Designing a minibinder against a response regulator from an Elusimicrobiota bacterium

The target, a response regulator from an Elusimicrobiota bacterium, has this sequence: MSGTVLIVEDDPSIREMMQEALAAQGHSAMVAASGEEALTLLEIRPVDLVIMDLRMPGMNGVETAIAMKHRWPHRPIILCTVCEEWRVREHIGRSIQAYLPKPFTFHQLKDTVETTLAGVP

The starting binder has this sequence: MKTEKRLKQLKIFAKAYIKARRFLRENGKDPSKADELYDKFLPELMELEDAGEREKFSKLFLKHVKKLVK

Co-folded model of the target and the binder:
Amino acid sequence: MSGTVLIVEDDPSIREMMQEALAAQGHSAMVAASGEEALTLLEIRPVDLVIMDLRMPGMNGVETAIAMKHRWPHRPIILCTVCEEWRVREHIGRSIQAYLPKPFTFHQLKDTVETTLAGVP
Amino acid sequence: MKTEKRLKQLKIFAKAYIKARRFLRENGKDPSKADELYDKFLPELMELEDAGEREKFSKLFLKHVKKLVK
Repeated sequence: MSGTVLIVEDDPSIREMMQEALAAQGHSAMVAASGEEALTLLEIRPVDLVIMDLRMPGMNGVETAIAMKHRWPHRPIILCTVCEEWRVREHIGRSIQAYLPKPFTFHQLKDTVETTLAGVP
Repeated sequence: MKTEKRLKQLKIFAKAYIKARRFLRENGKDPSKADELYDKFLPELMELEDAGEREKFSKLFLKHVKKLVK
């Protein structure tokens, strides 16, 4: 079972690492370097899941997630951030469906992605 | 700051991971073997406080990856 995952991450090394790991786990991985780029990409390409960095230049990850939910209300979003979960907990269950801490193990990445995909109706 | 430390750690290890996968591919090995070693070493990396020690750890990780090629 594979899904198409959009990775929204401004650091090129972290972006590439996540892309490689998700591909190894059997998913198709697409990338965007900013919230703005991610929104543009979603207008023309369907994805099953978004992994969103919080700390980005321009639109931050929460702002981006809110904008995405307005346009695509059923697309799940994982917030992947160095910030502690309690700082973003108010967004979980609203614009954000799951939290993934940075740094993460690839086991954590796999479990979070698969659990979130399984929750999609 | 703990947040900035975590980000710096991730960037360092992401670069090492990318090198590890490239090395394995270039030598005809399954690049996903680097993923298993990454998960094994990540907890130890998270315990290091000094940037120099993190660089040494990243080199040790890559040394273990090279052993997979024989």

All the structures and all the effects of mutations described here are computed predictions, and none has been measured.

We begin with T3E and L10F, both in the binder's first helix, and together they are a predicted gain for binding. Thr3 only rests against the target's Val82, whereas Glu3 also reaches Cys83 and forms salt bridges with Arg55 and Arg87. Phe10 keeps the leucine's contacts with the target's Ile14, Met17, Lys102 and Pro103, and extends to Phe104. The binder's Tyr38 also picks up the target's Thr105 and a hydrogen bond to the Phe104 backbone. Charge pairing and fuller hydrophobic packing could both contribute. We carry both mutations forward, and this variant becomes the parent.

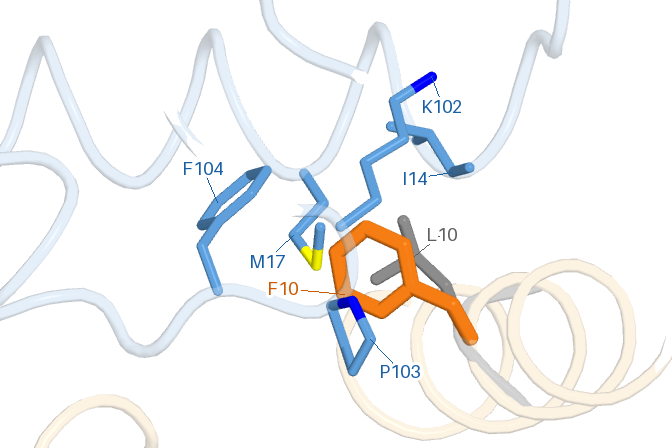
L10F beside the target's Ile14, Met17, Lys102, Pro103 and Phe104, with the old side chain in gray, the new one in orange and target residues in blue. Only one of the repeated predictions is pictured each time, with dashes for its possible hydrogen bonds; the discussion ignores those that don't recur across predictions.

Next come E3D and I18A, whose predicted effect, judged against the parent, is a reduction in binding. Aspartate keeps the negative charge but is a carbon shorter, and it loses the target's Arg55, Arg87 and Cys83, retaining only Val82. Along the same helix, Ile18 lies against the target's Glu16 and Met17, while alanine merely grazes Glu16. Either loss of reach could explain the result.

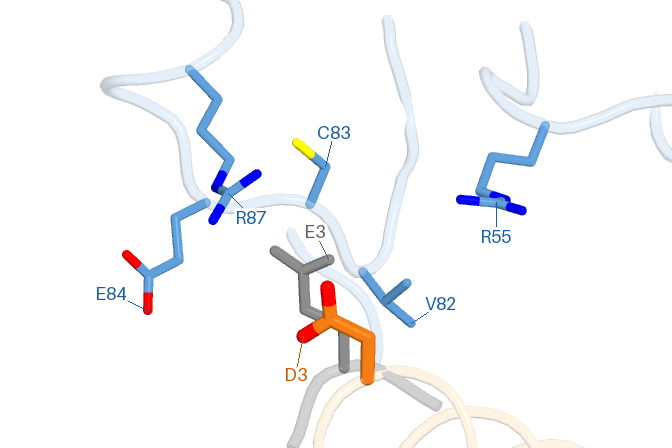
E3D with the target's Arg55, Val82, Cys83, Glu84 and Arg87.

With E3A and D35E, the modelled grip on the target loosens. Ala3 touches the target's Val82 but cannot pair with the arginines, and the binder's Glu4 loses its own bridge to Arg55. In the second helix, Glu35 sits against the target's Phe106 just as aspartate does. The missing salt bridges look the likelier cause, since both variants that replace Glu3 fall back.

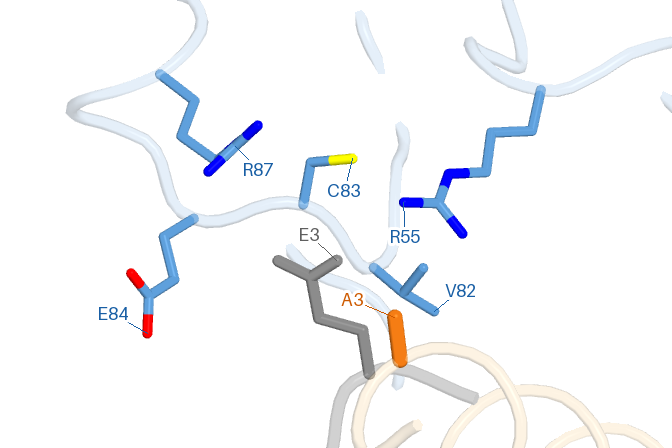
E3A with the target's Arg55, Val82, Cys83, Glu84 and Arg87.

The pair R6E and I18L is predicted to be binding-neutral. Position 6 stays at the fringe despite the charge reversal, with arginine brushing the target's Pro103 and glutamate brushing Pro103 and Lys102. Leu18 keeps the isoleucine's contacts and adds the target's Ser13. The bridge from the binder's Glu4 to Arg55 disappears, so small gains and losses may cancel. We keep the parent.

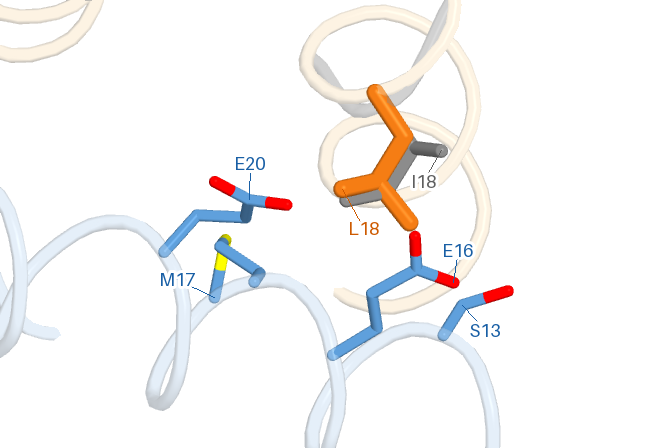
I18L with the target's Ser13, Glu16, Met17 and Glu20.

For E4K and R21K, the computed effect on binding is neutral. Lys4 gives up the glutamate's salt bridge to the target's Arg55 and finds no lasting partner. Lys21 still lies against the target's Glu20, though without the arginine's salt bridge, and the binder's Tyr17 now touches Glu20 too. Salt bridges exposed to water often contribute little, and these appear dispensable.

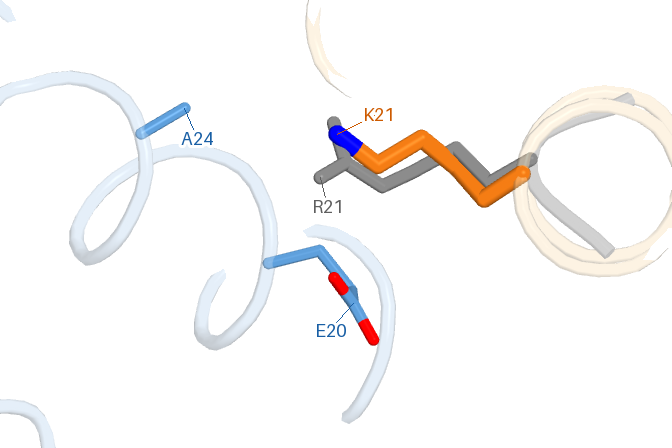
R21K with the target's Glu20 and Ala24.

The predicted grip of the R6M and Y17N variant neither tightens nor loosens. Met6 settles against the target's Pro103, which arginine only skims. Asn17, though smaller and more polar than tyrosine, still meets the target's Met17 and Phe106, while the binder's Tyr38 loses Met17 and Thr105. Position 17 seems not to require a ring, unless the methionine is compensating.

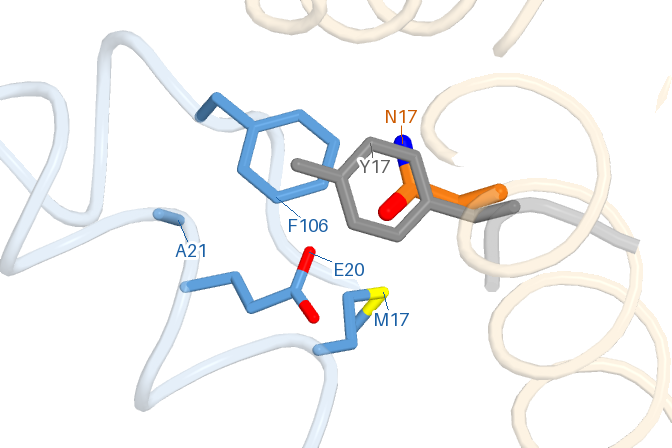
Y17N with the target's Met17, Glu20, Ala21 and Phe106.

Now take F10Y with S32V, a predicted loss for binding. Tyr10 touches the same target residues as phenylalanine, and Val32, in the second helix, hardly reaches the target's Ala24, just like serine. The binder's Tyr38 does lose Thr105, but the contacts explain little. One possibility is that the added hydroxyl is costly to bury in such a nonpolar site.

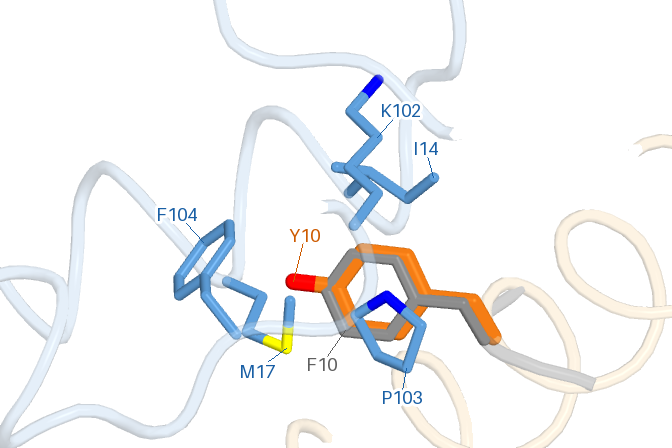
F10Y with the target's Ile14, Met17, Lys102, Pro103 and Phe104.

The modelled effect of F23I and Y38L is weaker binding than the parent's. Neither side chain at position 23 keeps contact with the target, although a change there could affect the binder's own packing. In the second helix, Leu38 retains the target's Met17 and Phe106 but loses Thr105 and the hydrogen bond to the Phe104 backbone. The binder's Lys15 gains contact with Ser13, while its Tyr17 leaves Phe106. Leucine may fill this space less well than a flat ring.

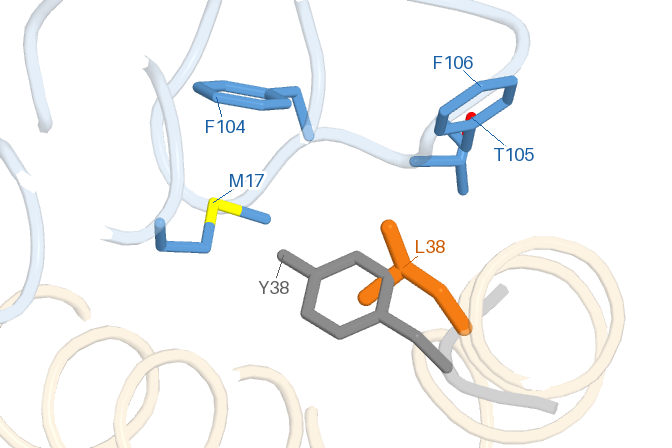
Y38L with the target's Met17, Phe104, Thr105 and Phe106.

With F10W and Y17W, the computed grip is about as tight as before. Trp10 keeps most of the phenylalanine's partners but loses the target's Ile14, and Trp17 spreads beyond Met17 and Phe106 onto Glu20 and Ala21. Meanwhile the binder's Ala14 leaves Ser13 and Ile14, and its Glu4 leaves Arg55. The larger rings seem to trade one contact for another.

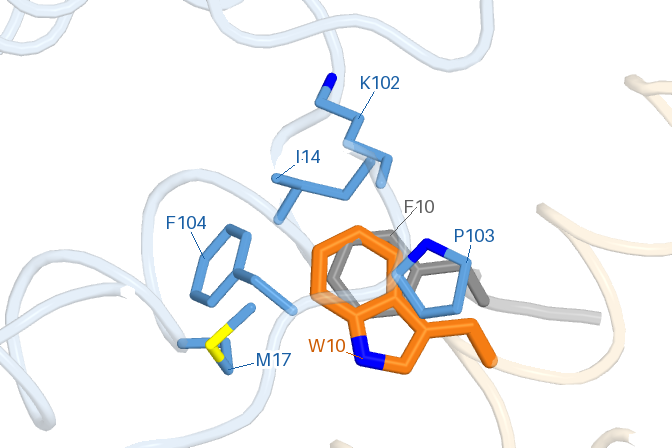
F10W with the target's Ile14, Met17, Lys102, Pro103 and Phe104.

F10G together with Y17F is a loss for predicted binding. Phe17 preserves the tyrosine's contacts, but glycine has no side chain, leaving position 10 with only faint contact to the target's Ile14 and Pro103. The binder's Lys11 also loses Ile14 and its salt bridge to Asp11. Its Arg6 and Phe13 gain contact with Val82 and Pro103 respectively, apparently without making up the difference. The emptied hydrophobic site is the probable cause, and glycine tends to destabilize helices as well.

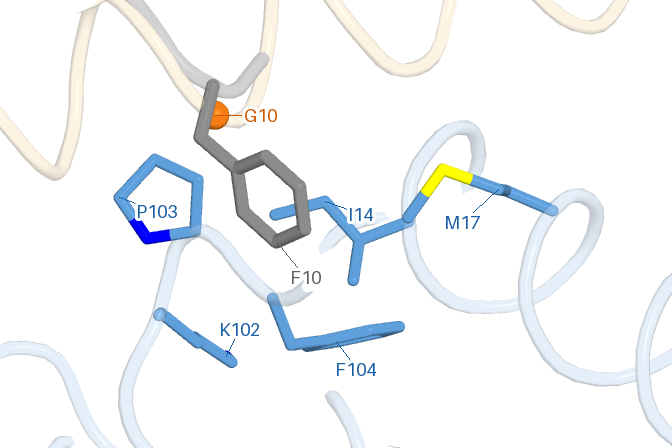
F10G with the target's Ile14, Met17, Lys102, Pro103 and Phe104.

The predicted effect of R6Y and A14E is a large reduction in binding. Tyr6 loses the arginine's light touch on the target's Pro103. Ala14, in the middle of the first helix, fits against the target's Ser13, Ile14 and Met17, whereas glutamate loses Met17 and brings a negative charge close to Asp11. The binder's Phe10 and Lys11 shed contacts too. Repulsion and crowding at a spot suited to a methyl group would account for this.

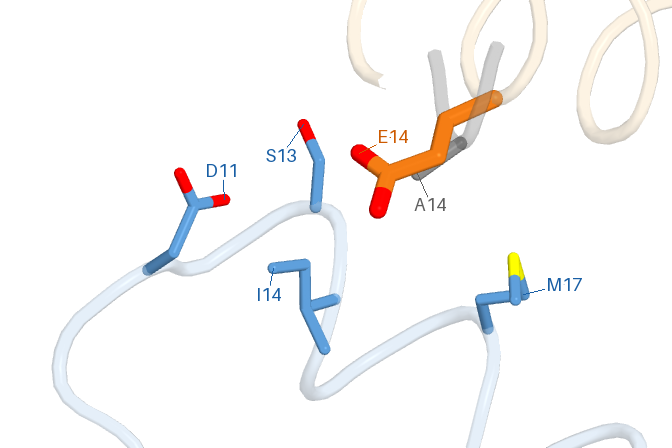
A14E with the target's Asp11, Ser13, Ile14 and Met17.

When F10Y is combined with D35L, the modelled grip loosens sharply. Tyr10 again keeps the phenylalanine's partners, and Leu35 touches the target's Phe106 as aspartate does. Elsewhere, the binder's Arg25 loses its bridge to Glu20 and its Tyr38 loses Thr105. These changes hardly explain so large a drop. Both Tyr10 variants fare worse, and the steeper fall here hints that leucine is also a poor fit at 35.

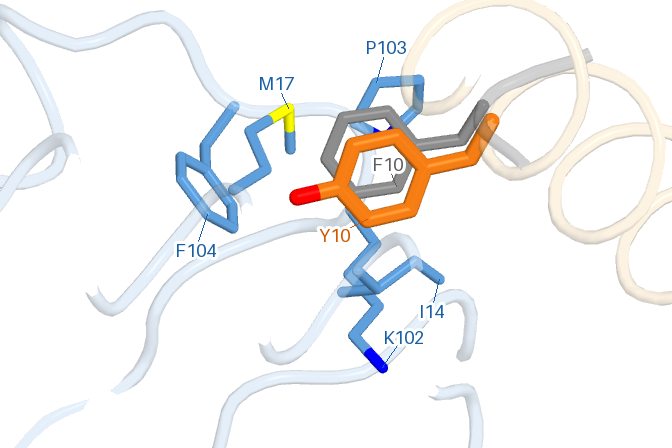
F10Y with the target's Ile14, Met17, Lys102, Pro103 and Phe104.

D35F and D39F, a turn apart in the second helix, are a large predicted loss for binding. Phe35 actually touches more of the target, adding Glu20, Ala21 and Ala24 to Phe106. But Asp39 lies against the target's Thr105 and Phe106 and hydrogen-bonds to the backbone of Phe106 and His107, while Phe39 only brushes His107. A carboxylate is well suited to capping exposed backbone amides at the start of a helix, and a phenyl ring cannot do that. Losing this anchor is a plausible cause, though Phe35 may share the blame.

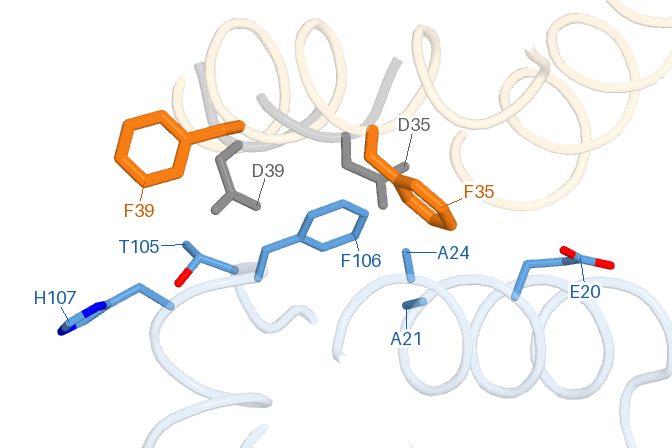
D35F and D39F with the target's Glu20, Ala21, Ala24, Thr105, Phe106 and His107.

Against the parent, the computed effect of K8F and D35N is neutral. Position 8 stays clear of the target with either side chain, and Asn35 keeps the aspartate's contact with the target's Phe106. Position 35 therefore seems to need no charge, at least with a small polar replacement. The bridge from the binder's Arg25 to Glu20 goes again, this time at no evident cost.

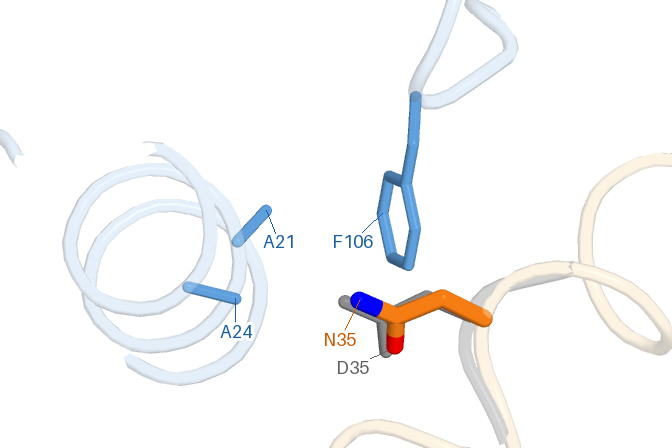
D35N with the target's Ala21, Ala24 and Phe106.

The E4D and S32Q variant is predicted to hold the target about as firmly as the parent does. Asp4 still pairs with the target's Arg55, so the shorter acid reaches its partner here, as it does not at position 3. Gln32 makes fuller contact with the target's Ala24 than serine does, but this peripheral touch brings no apparent benefit.

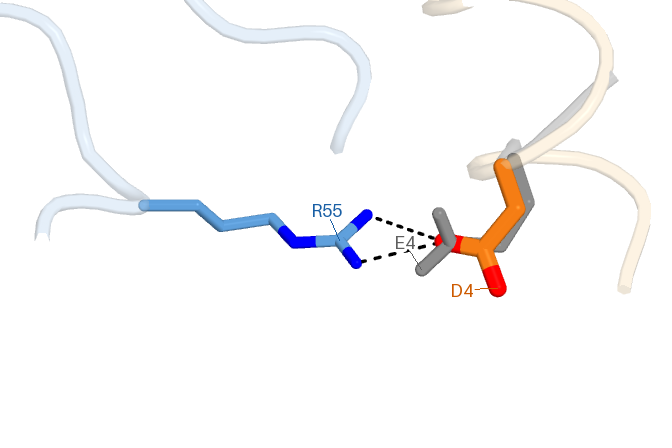
E4D with the target's Arg55.

R6Y with K15Q is binding-neutral in the prediction. Here Tyr6 rests on the target's Pro103, and Gln15 skims Ser13 much as lysine does. Since tyrosine is tolerated at position 6 in this variant, A14E becomes the likelier source of the large loss when it accompanies R6Y.

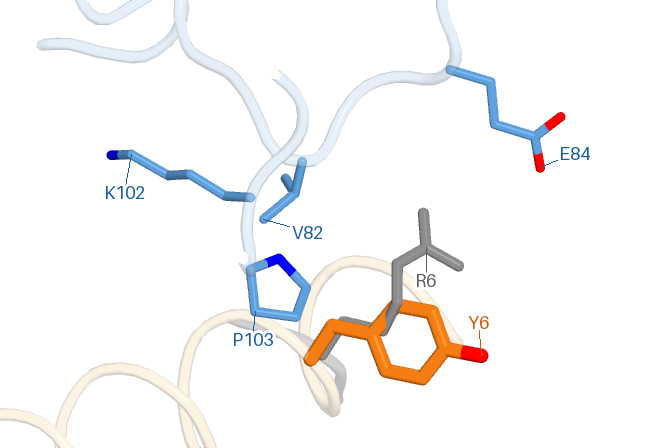
R6Y with the target's Val82, Glu84, Lys102 and Pro103.

The predicted effect of I18L and Y38F, judged against the parent, is an improvement. Leu18 keeps the target's Glu16 and exchanges Met17 for Ser13, which the binder's Lys15 now also meets. Phe38 stays against the target's Met17 and Phe106, giving up Thr105 and the hydrogen bond to the Phe104 backbone. Leu38 makes the same sacrifices in a variant that fares worse, which suggests that the ring matters more than the hydroxyl. I18L is neutral alongside R6E, hinting at a role for Phe38, but neither mutation is tested alone. Both are kept.

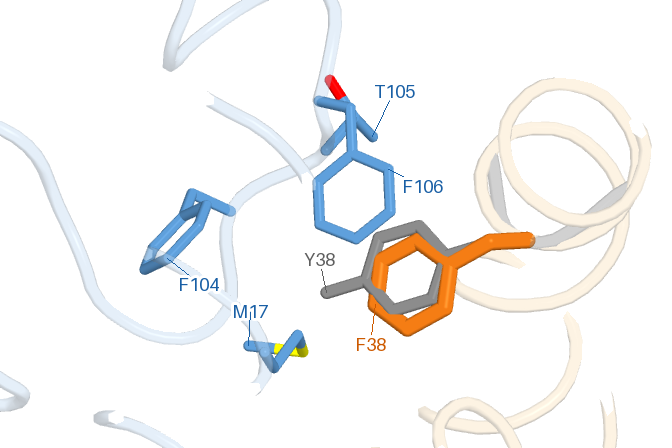
Y38F with the target's Met17, Phe104, Thr105 and Phe106.

That variant is the best overall. It carries T3E, L10F, I18L and Y38F, has a confidently modelled interface, and is predicted to bind far better than the starting design.

Its sequence is: MKEEKRLKQFKIFAKAYLKARRFLRENGKDPSKADELFDKFLPELMELEDAGEREKFSKLFLKHVKKLVK

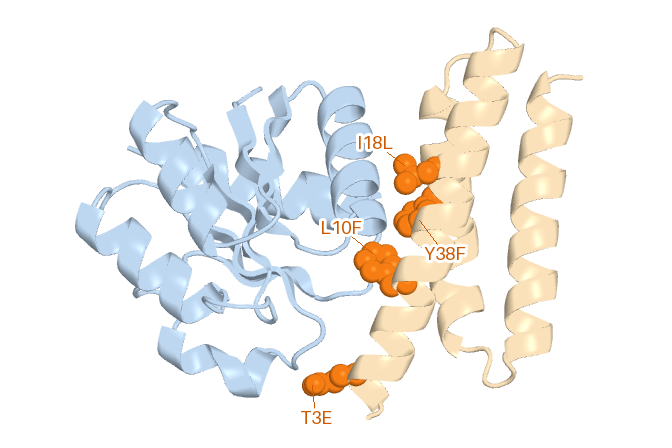
The final complex, with the target in pale blue, the binder in pale orange and the side chains changed by T3E, L10F, I18L and Y38F as orange spheres.

So what does this target want from a binder? With the caution that every mutation is judged as part of a pair, the predictions favor a hydrophobic center over the target's Ile14, Met17 and the stretch from Pro103 to Phe106. They favor phenylalanine at binder positions 10 and 38, leucine at 18, and a small alanine at 14. The binder's Leu7, Leu42 and Met46 extend that packing, but are never varied.

Around this center, they favor polar side chains with the right reach: glutamate at 3 for the target's Arg55, and aspartate at 39 for the backbone of Phe106 and His107. Position 35 does well with aspartate or asparagine, while positions 4, 6, 8, 15, 17 and 21 appear forgiving. The predictions argue against glycine or tyrosine at 10, an acid at 14 near the target's Asp11, a shorter side chain at 3, leucine at 38, and bulky hydrophobic replacements for the aspartates at 35 and 39.